Student: How can a small protein grip a site where greasy side chains lie among charged ones? The target is a Streptomyces restriction endonuclease, possibly just one domain of it.

Target: MSATGFEQACAELLARDGFRRPKRVGGAGDLGVDITVRDDEERLLIVQCKQYQSPVGSGHVQKFNGTARPHHGADLPIMIALNGFTQPAIDFAQHHQLILMGRPELKRWAHGEHLYDVLGIQSTTR

Starting minibinder: MSDKELAEKAIRYFFKDDEKAAEKYIKKLAKRGLKSFKILAELFKGGYEPENIAKLMIFIALILNQ

Folding the sequences together gives this model.
């Protein structure tokens, strides 16, 4: 499946969960952001999707950290990696409050759980 | 077995919660190339809610990117 197809599927699951104004922002010039949505509290979710065959390393997470909040104003920066993340990437994300989703989280999300339940995020609109 | 038949079996088994069988047919379809996945998309366009399409697409991504 192409990267565009995976991004579209994620956007559809966000719509299923009630997130509003989904916008696919891929392509050149968006600094690695793939999807933006807002929740009912007007929080901005910034989502980047990686279909790498190997775990995503800290370099990619560091780039995401430098763009999601400072450039796009994200309230909830989320990176999704089909084959997970290296331990240095996980450590960096924890230190910088970046949200990482691997295969187990994706399976739960696709199966029907709300994104915020999968990630343990507090919401008044669930 | 035709590409259409492989796609139909993949869809049928996935929604019957037989993920092993669905995976088998998805892998067979993947060996046939991108044209074959277009047939899968055409079958979905005709009869499934976007949520169910997304669920299957994530399943396919998880299988093909192991």
């Amino acid at each position: 499946m192409s990267a565009t197809g995976f991004e579209q599927a994620c956007a559809e699951l966000l719509a299923r969960d009630g997130f509003r104004r989904p916008k696919r922002v891929g392509g050149a010039g968006d600094l690695g952001v793939d999807i933006t949505v807002r929740d009912d509290e007007e929080r901005l979710l910034i989502v980047q999707c990686k279909q790498y065959q190997s775990p995503v390393g800290s370099g990619h997470v560091q780039k995401f950290n430098g763009t999601a909040r400072p450039h796009h104003g994200a309230d909830l920066p989320i990176m999704i990696a089909l084959n997970g993340f290296t331990q240095p990437a996980i450590d960096f994300a924890q230190h910088h409050q970046l949200i990482l989703m691997g295969r187990p989280e994706l399976k739960r999300w696709a199966h029907g759980e709300h994104l915020y339940d999968v990630l343990g995020i507090q919401s008044t609109t669930r | 077995m035709s590409d259409k038949e492989l796609a139909e079996k993949a869809i049928r088994y996935f929604f019957k919660d037989d993920e092993k069988a669905a995976e088998k047919y998805i892998k067979k379809l993947a060996k046939r190339g991108l044209k074959s996945f277009k047939i899968l998309a055409e079958l979905f366009k005709g009869g499934y809610e976007p949520e169910n399409i997304a669920k299957l697409m994530i399943f396919i991504a998880l299988i093909l990117n192991q």

Tutor: It has to cover the nonpolar surface without stranding charges away from water. Initially, the binder's fourth helix does the covering: its A54, I58, A61 and L62 lie against target residues including A9, L13, L82 and A110, bordered by E12, R16, R103 and K107. All structures and outcomes here are model predictions, untested by experiment.

Student: The first trial is I60->L/A61->V/L62->M. Does it make the binder less effective?

Tutor: No, equally effective by prediction, so it is not kept. Binder positions 60 and 61 retain their partners, target M1 for both and L82 for the latter. M62 preserves the backbone hydrogen bond to target R103 and trades L82 for L106. These nonpolar swaps seem tolerable together.

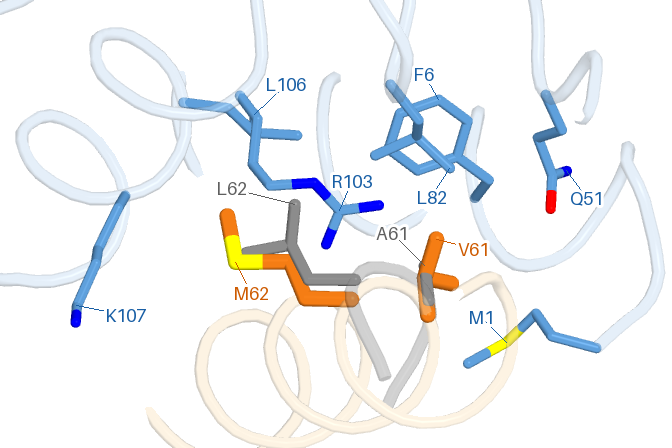
L62->M and A61->V near target M1, L82, R103 and L106, with old side chains gray, new ones orange and target residues blue. Here and below, any dashes link polar atoms that lie close in one sampled model; the text follows the consensus of the predictions, so the two can differ.

Student: Is I58->F harmful or helpful?

Tutor: Harmful, the model suggests. Binder I58 rests on target A9 and A110, whereas the variant has no reliable placement. A rigid ring may be too bulky where the helix approaches so closely.

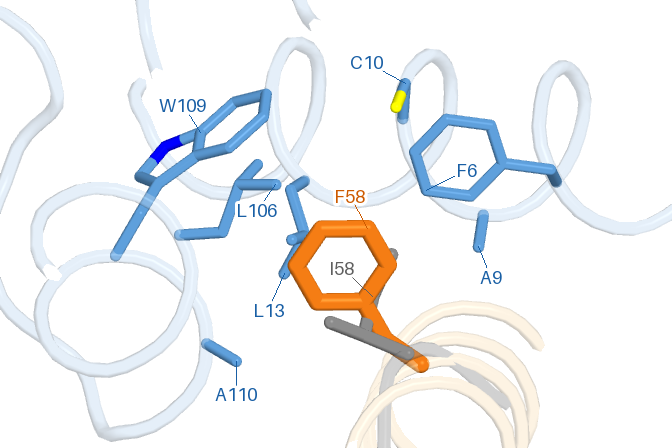
I58->F among target F6, A9, L13 and A110.

Student: Claim: the P50->K variant binds better than the best design so far. Agree?

Tutor: Disagree; it is predicted to be about equal, and is set aside. Proline only grazes target E12, while lysine lies against it. The charges complement each other, but no salt bridge appears.

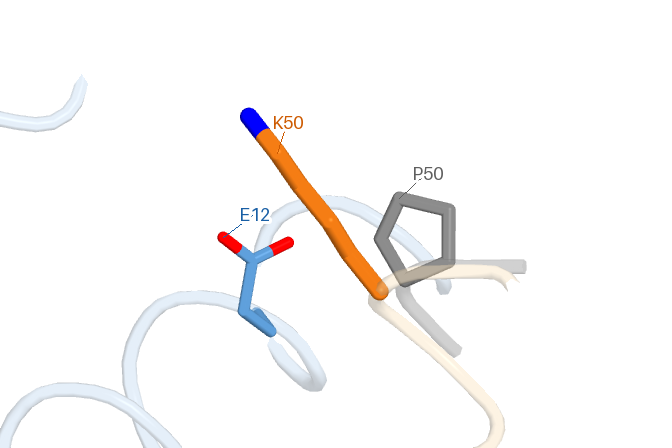
P50->K beside target E12.

Student: Is binding worse or better with K55->R?

Tutor: Better, as modelled, and we keep it. Lysine merely brushes target A110 and H111. Arginine settles against A110 and hydrogen-bonds to its backbone, while binder E19 gains a salt bridge to target K107 and contact with H111. Those gains apparently outweigh the like charge of nearby target R16.

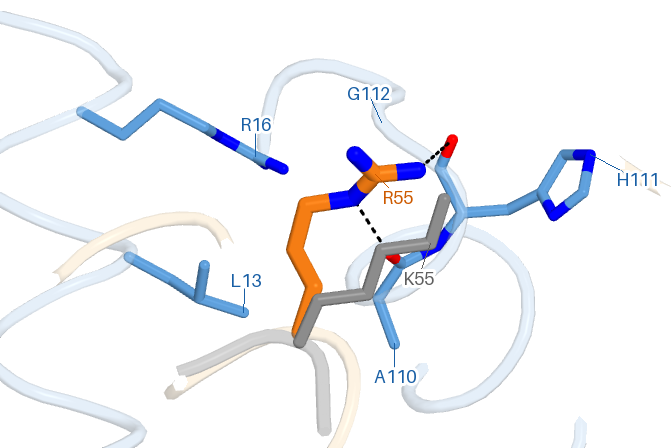
K55->R near target R16, A110 and H111.

Student: How would you describe the impact of P50->R/A54->W/I63->Q?

Tutor: Strongly negative, by prediction, with no trustworthy complex. Beforehand, binder P50 meets target E12, I63 skims R103, and A54 nestles against A9, E12 and L13. Tryptophan crowding that snug spot is my suspicion, but the mutations are not separated.

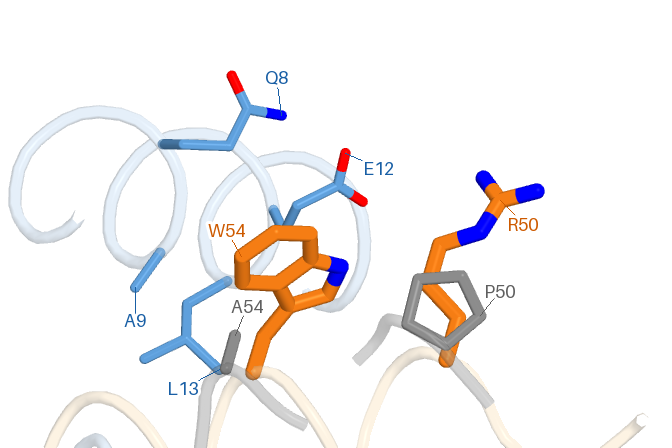
A54->W and P50->R near target A9, E12 and L13.

Student: Does E19->D, in the binder's second helix, make it less effective?

Tutor: No, more effective in the model, so it stays. Aspartate retains the salt bridge to target K107 and the hydrogen bond to H111, and also lies against K107. Binder D17 and R55 gain contacts with H111, and I58 with C10. Perhaps the shorter acid lets this edge sit closer.

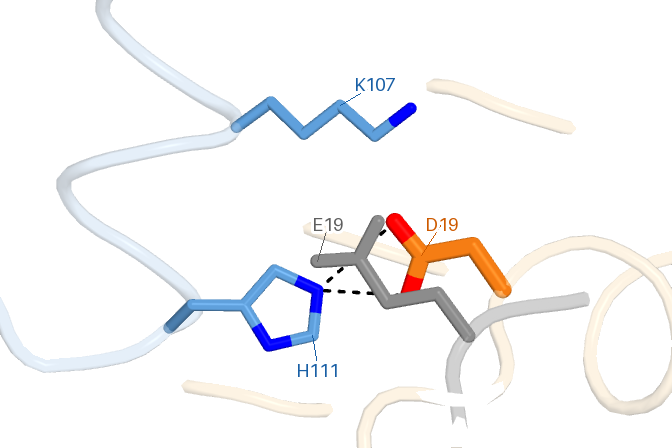
E19->D with target K107 and H111.

Student: Is L62->D harmful or helpful?

Tutor: Very harmful, according to the prediction. Binder L62 fits among target L82, R103, L106 and K107; with aspartate, no dependable binding position emerges. Despite the positive neighbours, this spot probably needs a nonpolar group against the leucines and the carbon stems of arginine and lysine.

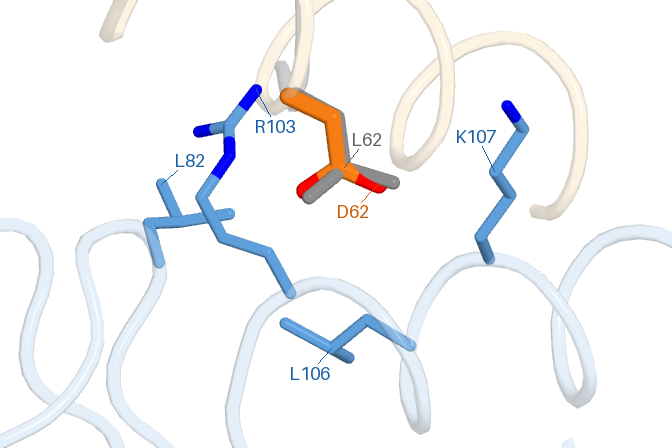
L62->D, overlaid on the earlier design's pose, among target L82, R103, L106 and K107.

Student: Then I claim L62->F binds better than the best design so far. Agree?

Tutor: Disagree; it is expected to bind far worse. Leucine's fit between target L82 and L106 gives way to an uncertain complex. Phenylalanine is nonpolar too, so shape presumably matters: a flat ring cannot adapt as methionine can.

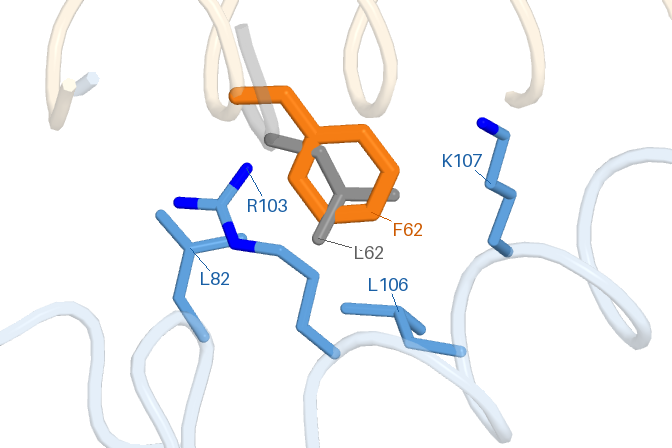
L62->F among target L82, R103, L106 and K107.

Student: Is binding worse or better with R55->I?

Tutor: Far worse, the model says. Arginine hydrogen-bonds to the backbone of target A110 and H111, which isoleucine's side chain cannot do; it only grazes L13, R16 and A110. Binder D17 and D19 also lose their hydrogen bonds to H111. A new salt bridge from D17 to target K107 seemingly cannot compensate.

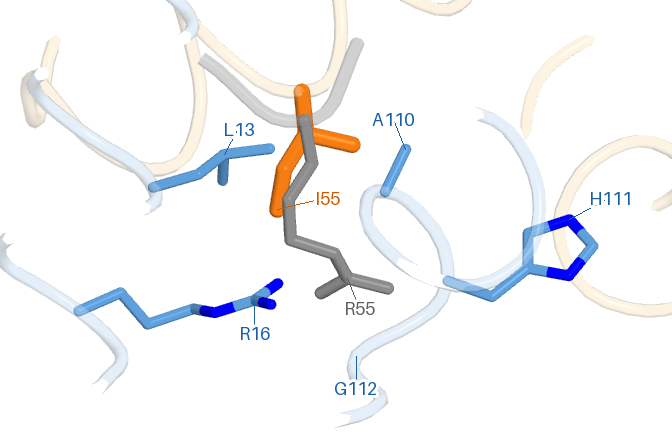
R55->I near target L13, R16, A110 and H111.

Student: What is the impact of R55->K/F59->I/L62->I?

Tutor: Very negative, as computed, and the docking becomes unclear. The trial removes the arginine bonding to target A110 and H111, a ring lightly touching both, and the leucine against L82 and L106. The starting design docks with K55, so the other mutations may contribute, but blame cannot be assigned.

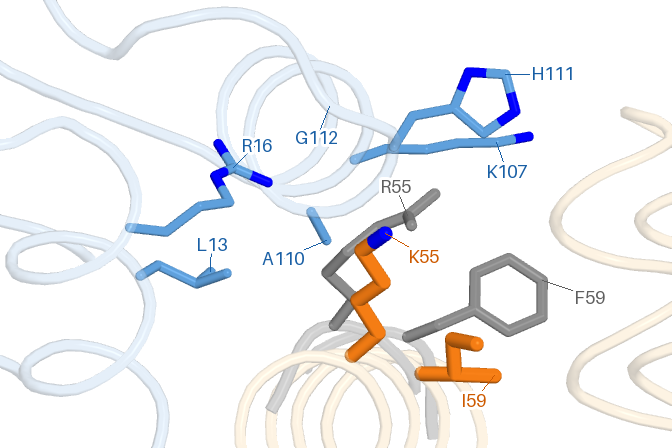
R55->K and F59->I near target K107, A110 and H111.

Student: Does P50->H/A61->F make the binder less effective?

Tutor: No, about as effective in the prediction, and it is not adopted. Binder F61 extends beyond target L82 to G5, F6 and Q51, so a ring has room here. However, H50 hardly reaches target E12, and binder I58 loses C10, L13 and W109. Gains and losses may cancel.

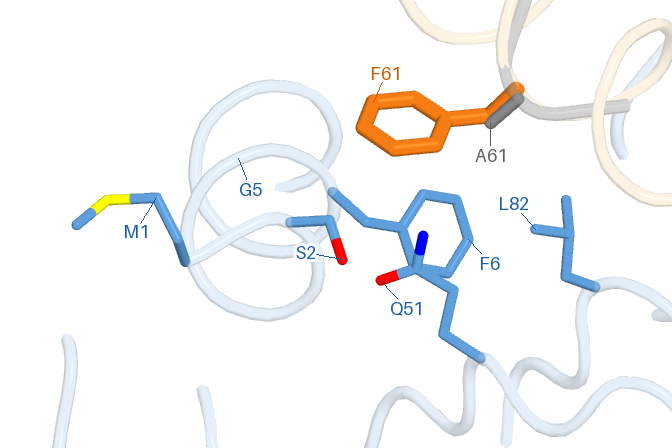
A61->F near target G5, F6, Q51 and L82.

Student: Is P50->H/E51->N/L62->Y harmful or helpful?

Tutor: Predicted to be severely harmful, with no convincing arrangement. The original residues meet target E12, R16 and the L82 patch, respectively. Tyrosine is the likeliest culprit, since phenylalanine alone is so damaging there, though this trial does not isolate it.

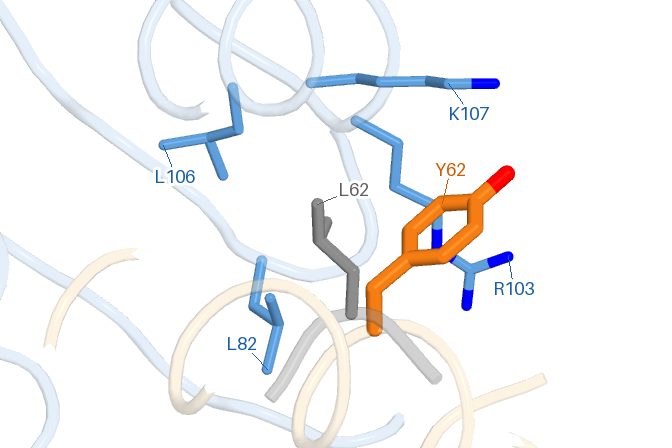
L62->Y among target L82, R103, L106 and K107.

Student: Claim: E51->Q improves on the best design so far. Agree?

Tutor: Disagree; modelled binding is about equal, so glutamate remains. Either side chain lies along target R16, suggesting that the negative charge adds little. Binder I58 loses target C10 and W109 without evident cost.

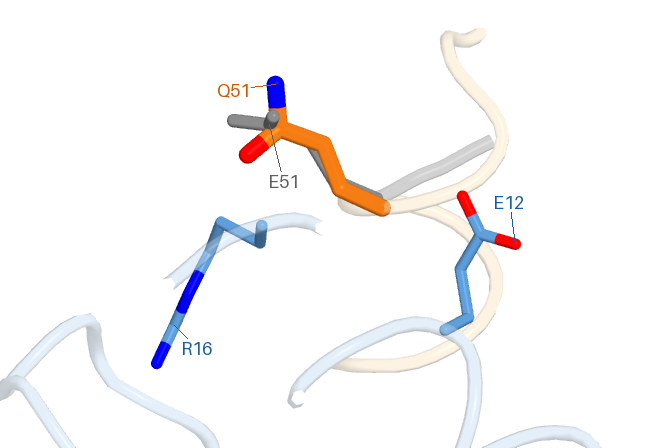
E51->Q near target E12 and R16.

Student: Is binding worse or better with F59->N?

Tutor: Much worse, by prediction. Phenylalanine only skims target A110 and H111, and asparagine still skims A110, so direct contacts explain little. But binder F14 and D17 lose hold of target H111, and D19 lies less closely against K107. The ring may brace the binder's own helices.

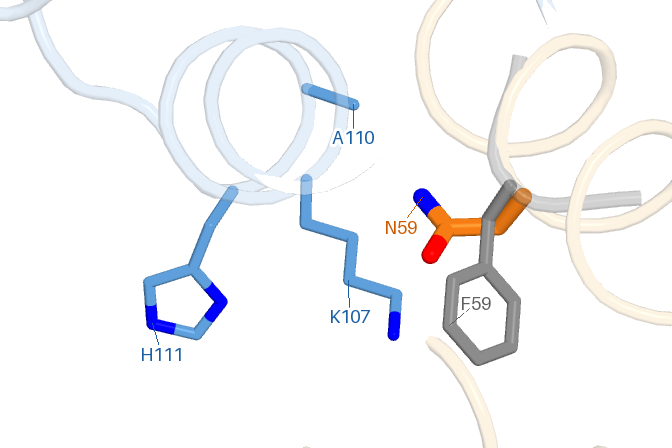
F59->N near target K107, A110 and H111.

Student: How would you describe the impact of K35->D/I60->A?

Tutor: Positive, the model indicates, and both carry forward. Neither position, in a binder loop and the fourth helix respectively, steadily touches the target before or after. Binder F14 gains target A110 and R55 gains L13, while D17 and D19 lose some contacts around H111 and K107. The contacts leave the improvement unexplained.

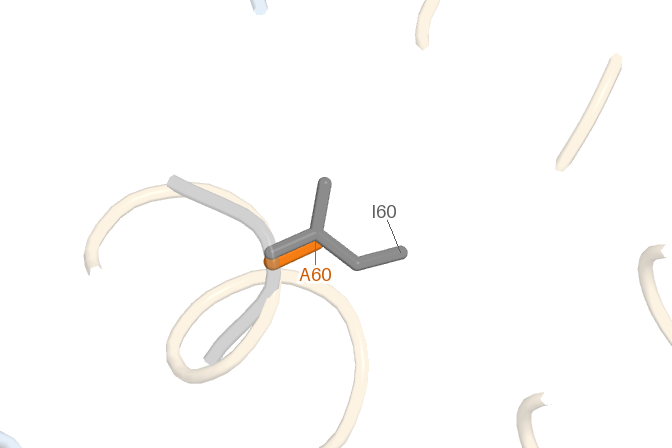
I60->A, with no target residue close enough to be drawn.

Student: Does F14->W/F37->V/Q66->I make the binder less effective?

Tutor: Yes, far less, as predicted. In the first helix, W14 meets target A110 and H111 as phenylalanine does. Binder positions 37 and 66 lose faint contacts, with target T4 and Q8 and with N83 and R103. Binder I58 gains target L13, but R55 loses it, and I58 and A61 lose F6. The central helix may shift, though no single mutation can be blamed.

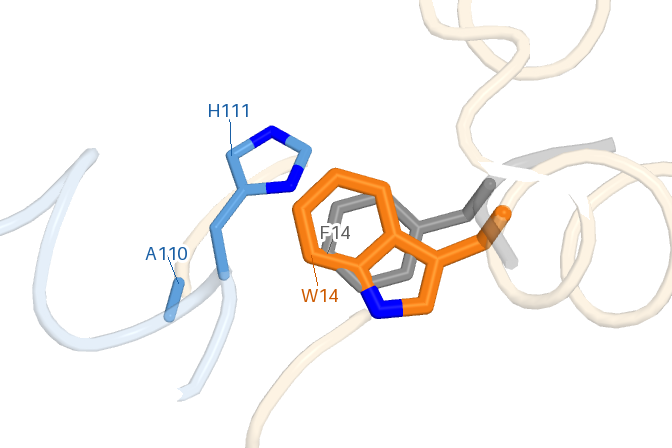
F14->W beside target A110 and H111.

Student: Is P50->K/M57->L/I58->V harmful or helpful?

Tutor: Helpful, in the calculation, and all are retained. Binder K50 comes against target E12, and L57 keeps M1. V58 holds F6, A9 and A110 while exchanging L106 for L13, and binder F37 gains target G5. A smaller residue at 58 may seat the helix better, which fits phenylalanine's poor showing. P50->K alone is neutral in an earlier design, but the credit here cannot be divided.

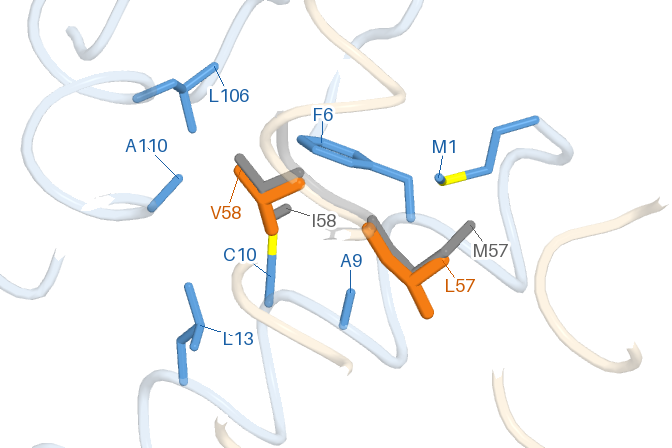
I58->V and M57->L near target M1, F6, A9, L13 and A110.

Student: Claim: F15->L/A30->G/F37->A binds better than the best design so far. Agree?

Tutor: Agree, it is predicted to bind better, and takes over. Binder positions 15 and 30 have no lasting target contact either way, and trimming 37, in the third helix, gives up target T4 and G5. Binder L34 replaces S36 against target M1. A loop adjustment might help, but these contacts do not establish why.

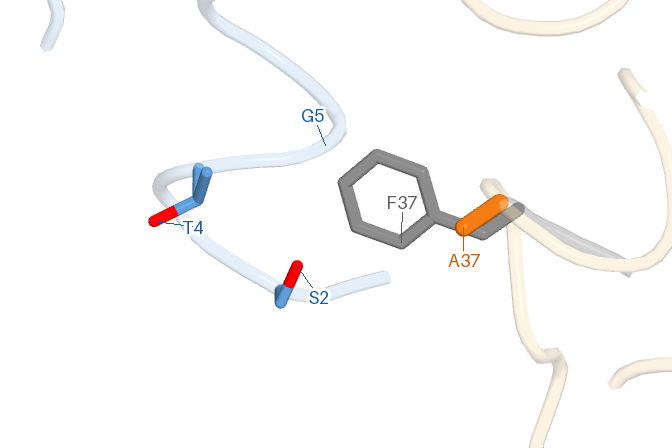
F37->A near target S2, T4 and G5.

Student: Is binding worse or better with K50->R/F59->M/A61->M?

Tutor: Worse, by prediction. Binder R50 adds a salt bridge to target E12, M59 reaches K107 and H111, and M61 adds Q51. Yet binder F14 loses target A110, L34 loses M1, and V58 loses F6. The longer side chains may gain their contacts by disturbing the existing fit.

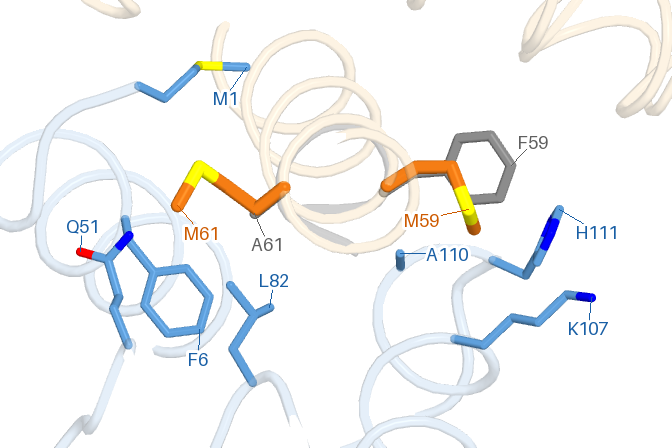
A61->M and F59->M near target F6, Q51, K107 and H111.

Student: Which design is best overall?

Tutor: The one combining K55->R, E19->D, K35->D/I60->A, P50->K/M57->L/I58->V and F15->L/A30->G/F37->A. It is predicted to bind far better than the start, with a confidently modelled interface.

Final design: MSDKELAEKAIRYFLKDDDKAAEKYIKKLGKRGLDSAKILAELFKGGYEKENIARLLVFAALILNQ

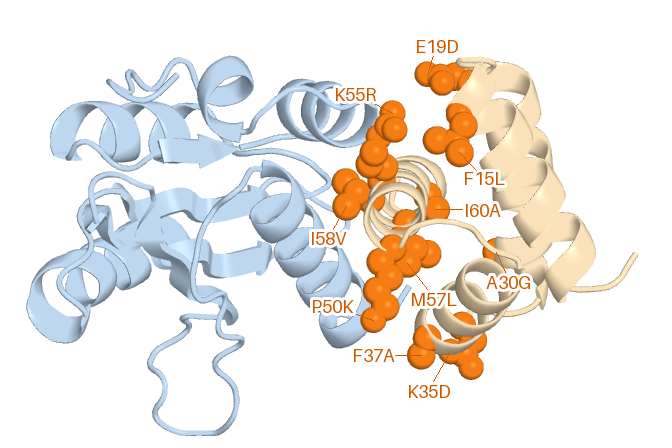
The whole final complex, with the target pale blue, the binder pale orange and side chains that differ from the start as orange spheres.

Student: So what does this target want from a binder?

Tutor: The predictions favor a helix with a compact nonpolar face. Binder A54 and V58 cover target A9 and L13, A61 meets F6 and L82, and L57 and L34 meet M1. Position 62 suits leucine against target L82 and L106, with methionine apparently tolerated. Backbone hydrogen bonds from binder L62 and N65 to target R103 and N83 secure that end.

At the other edge, they favor binder R55 bonding to the backbone of target A110 and H111, a short acid at 19 beside H111, and phenylalanine at 14 and 59. Binder positions 50 and 51, facing target E12 and R16, are more forgiving.

They argue against rings at 58 or 62, aspartate at 62, isoleucine at 55, asparagine at 59 and, less certainly, bulk at 54. Extra contacts appear worthwhile only when the central fit survives.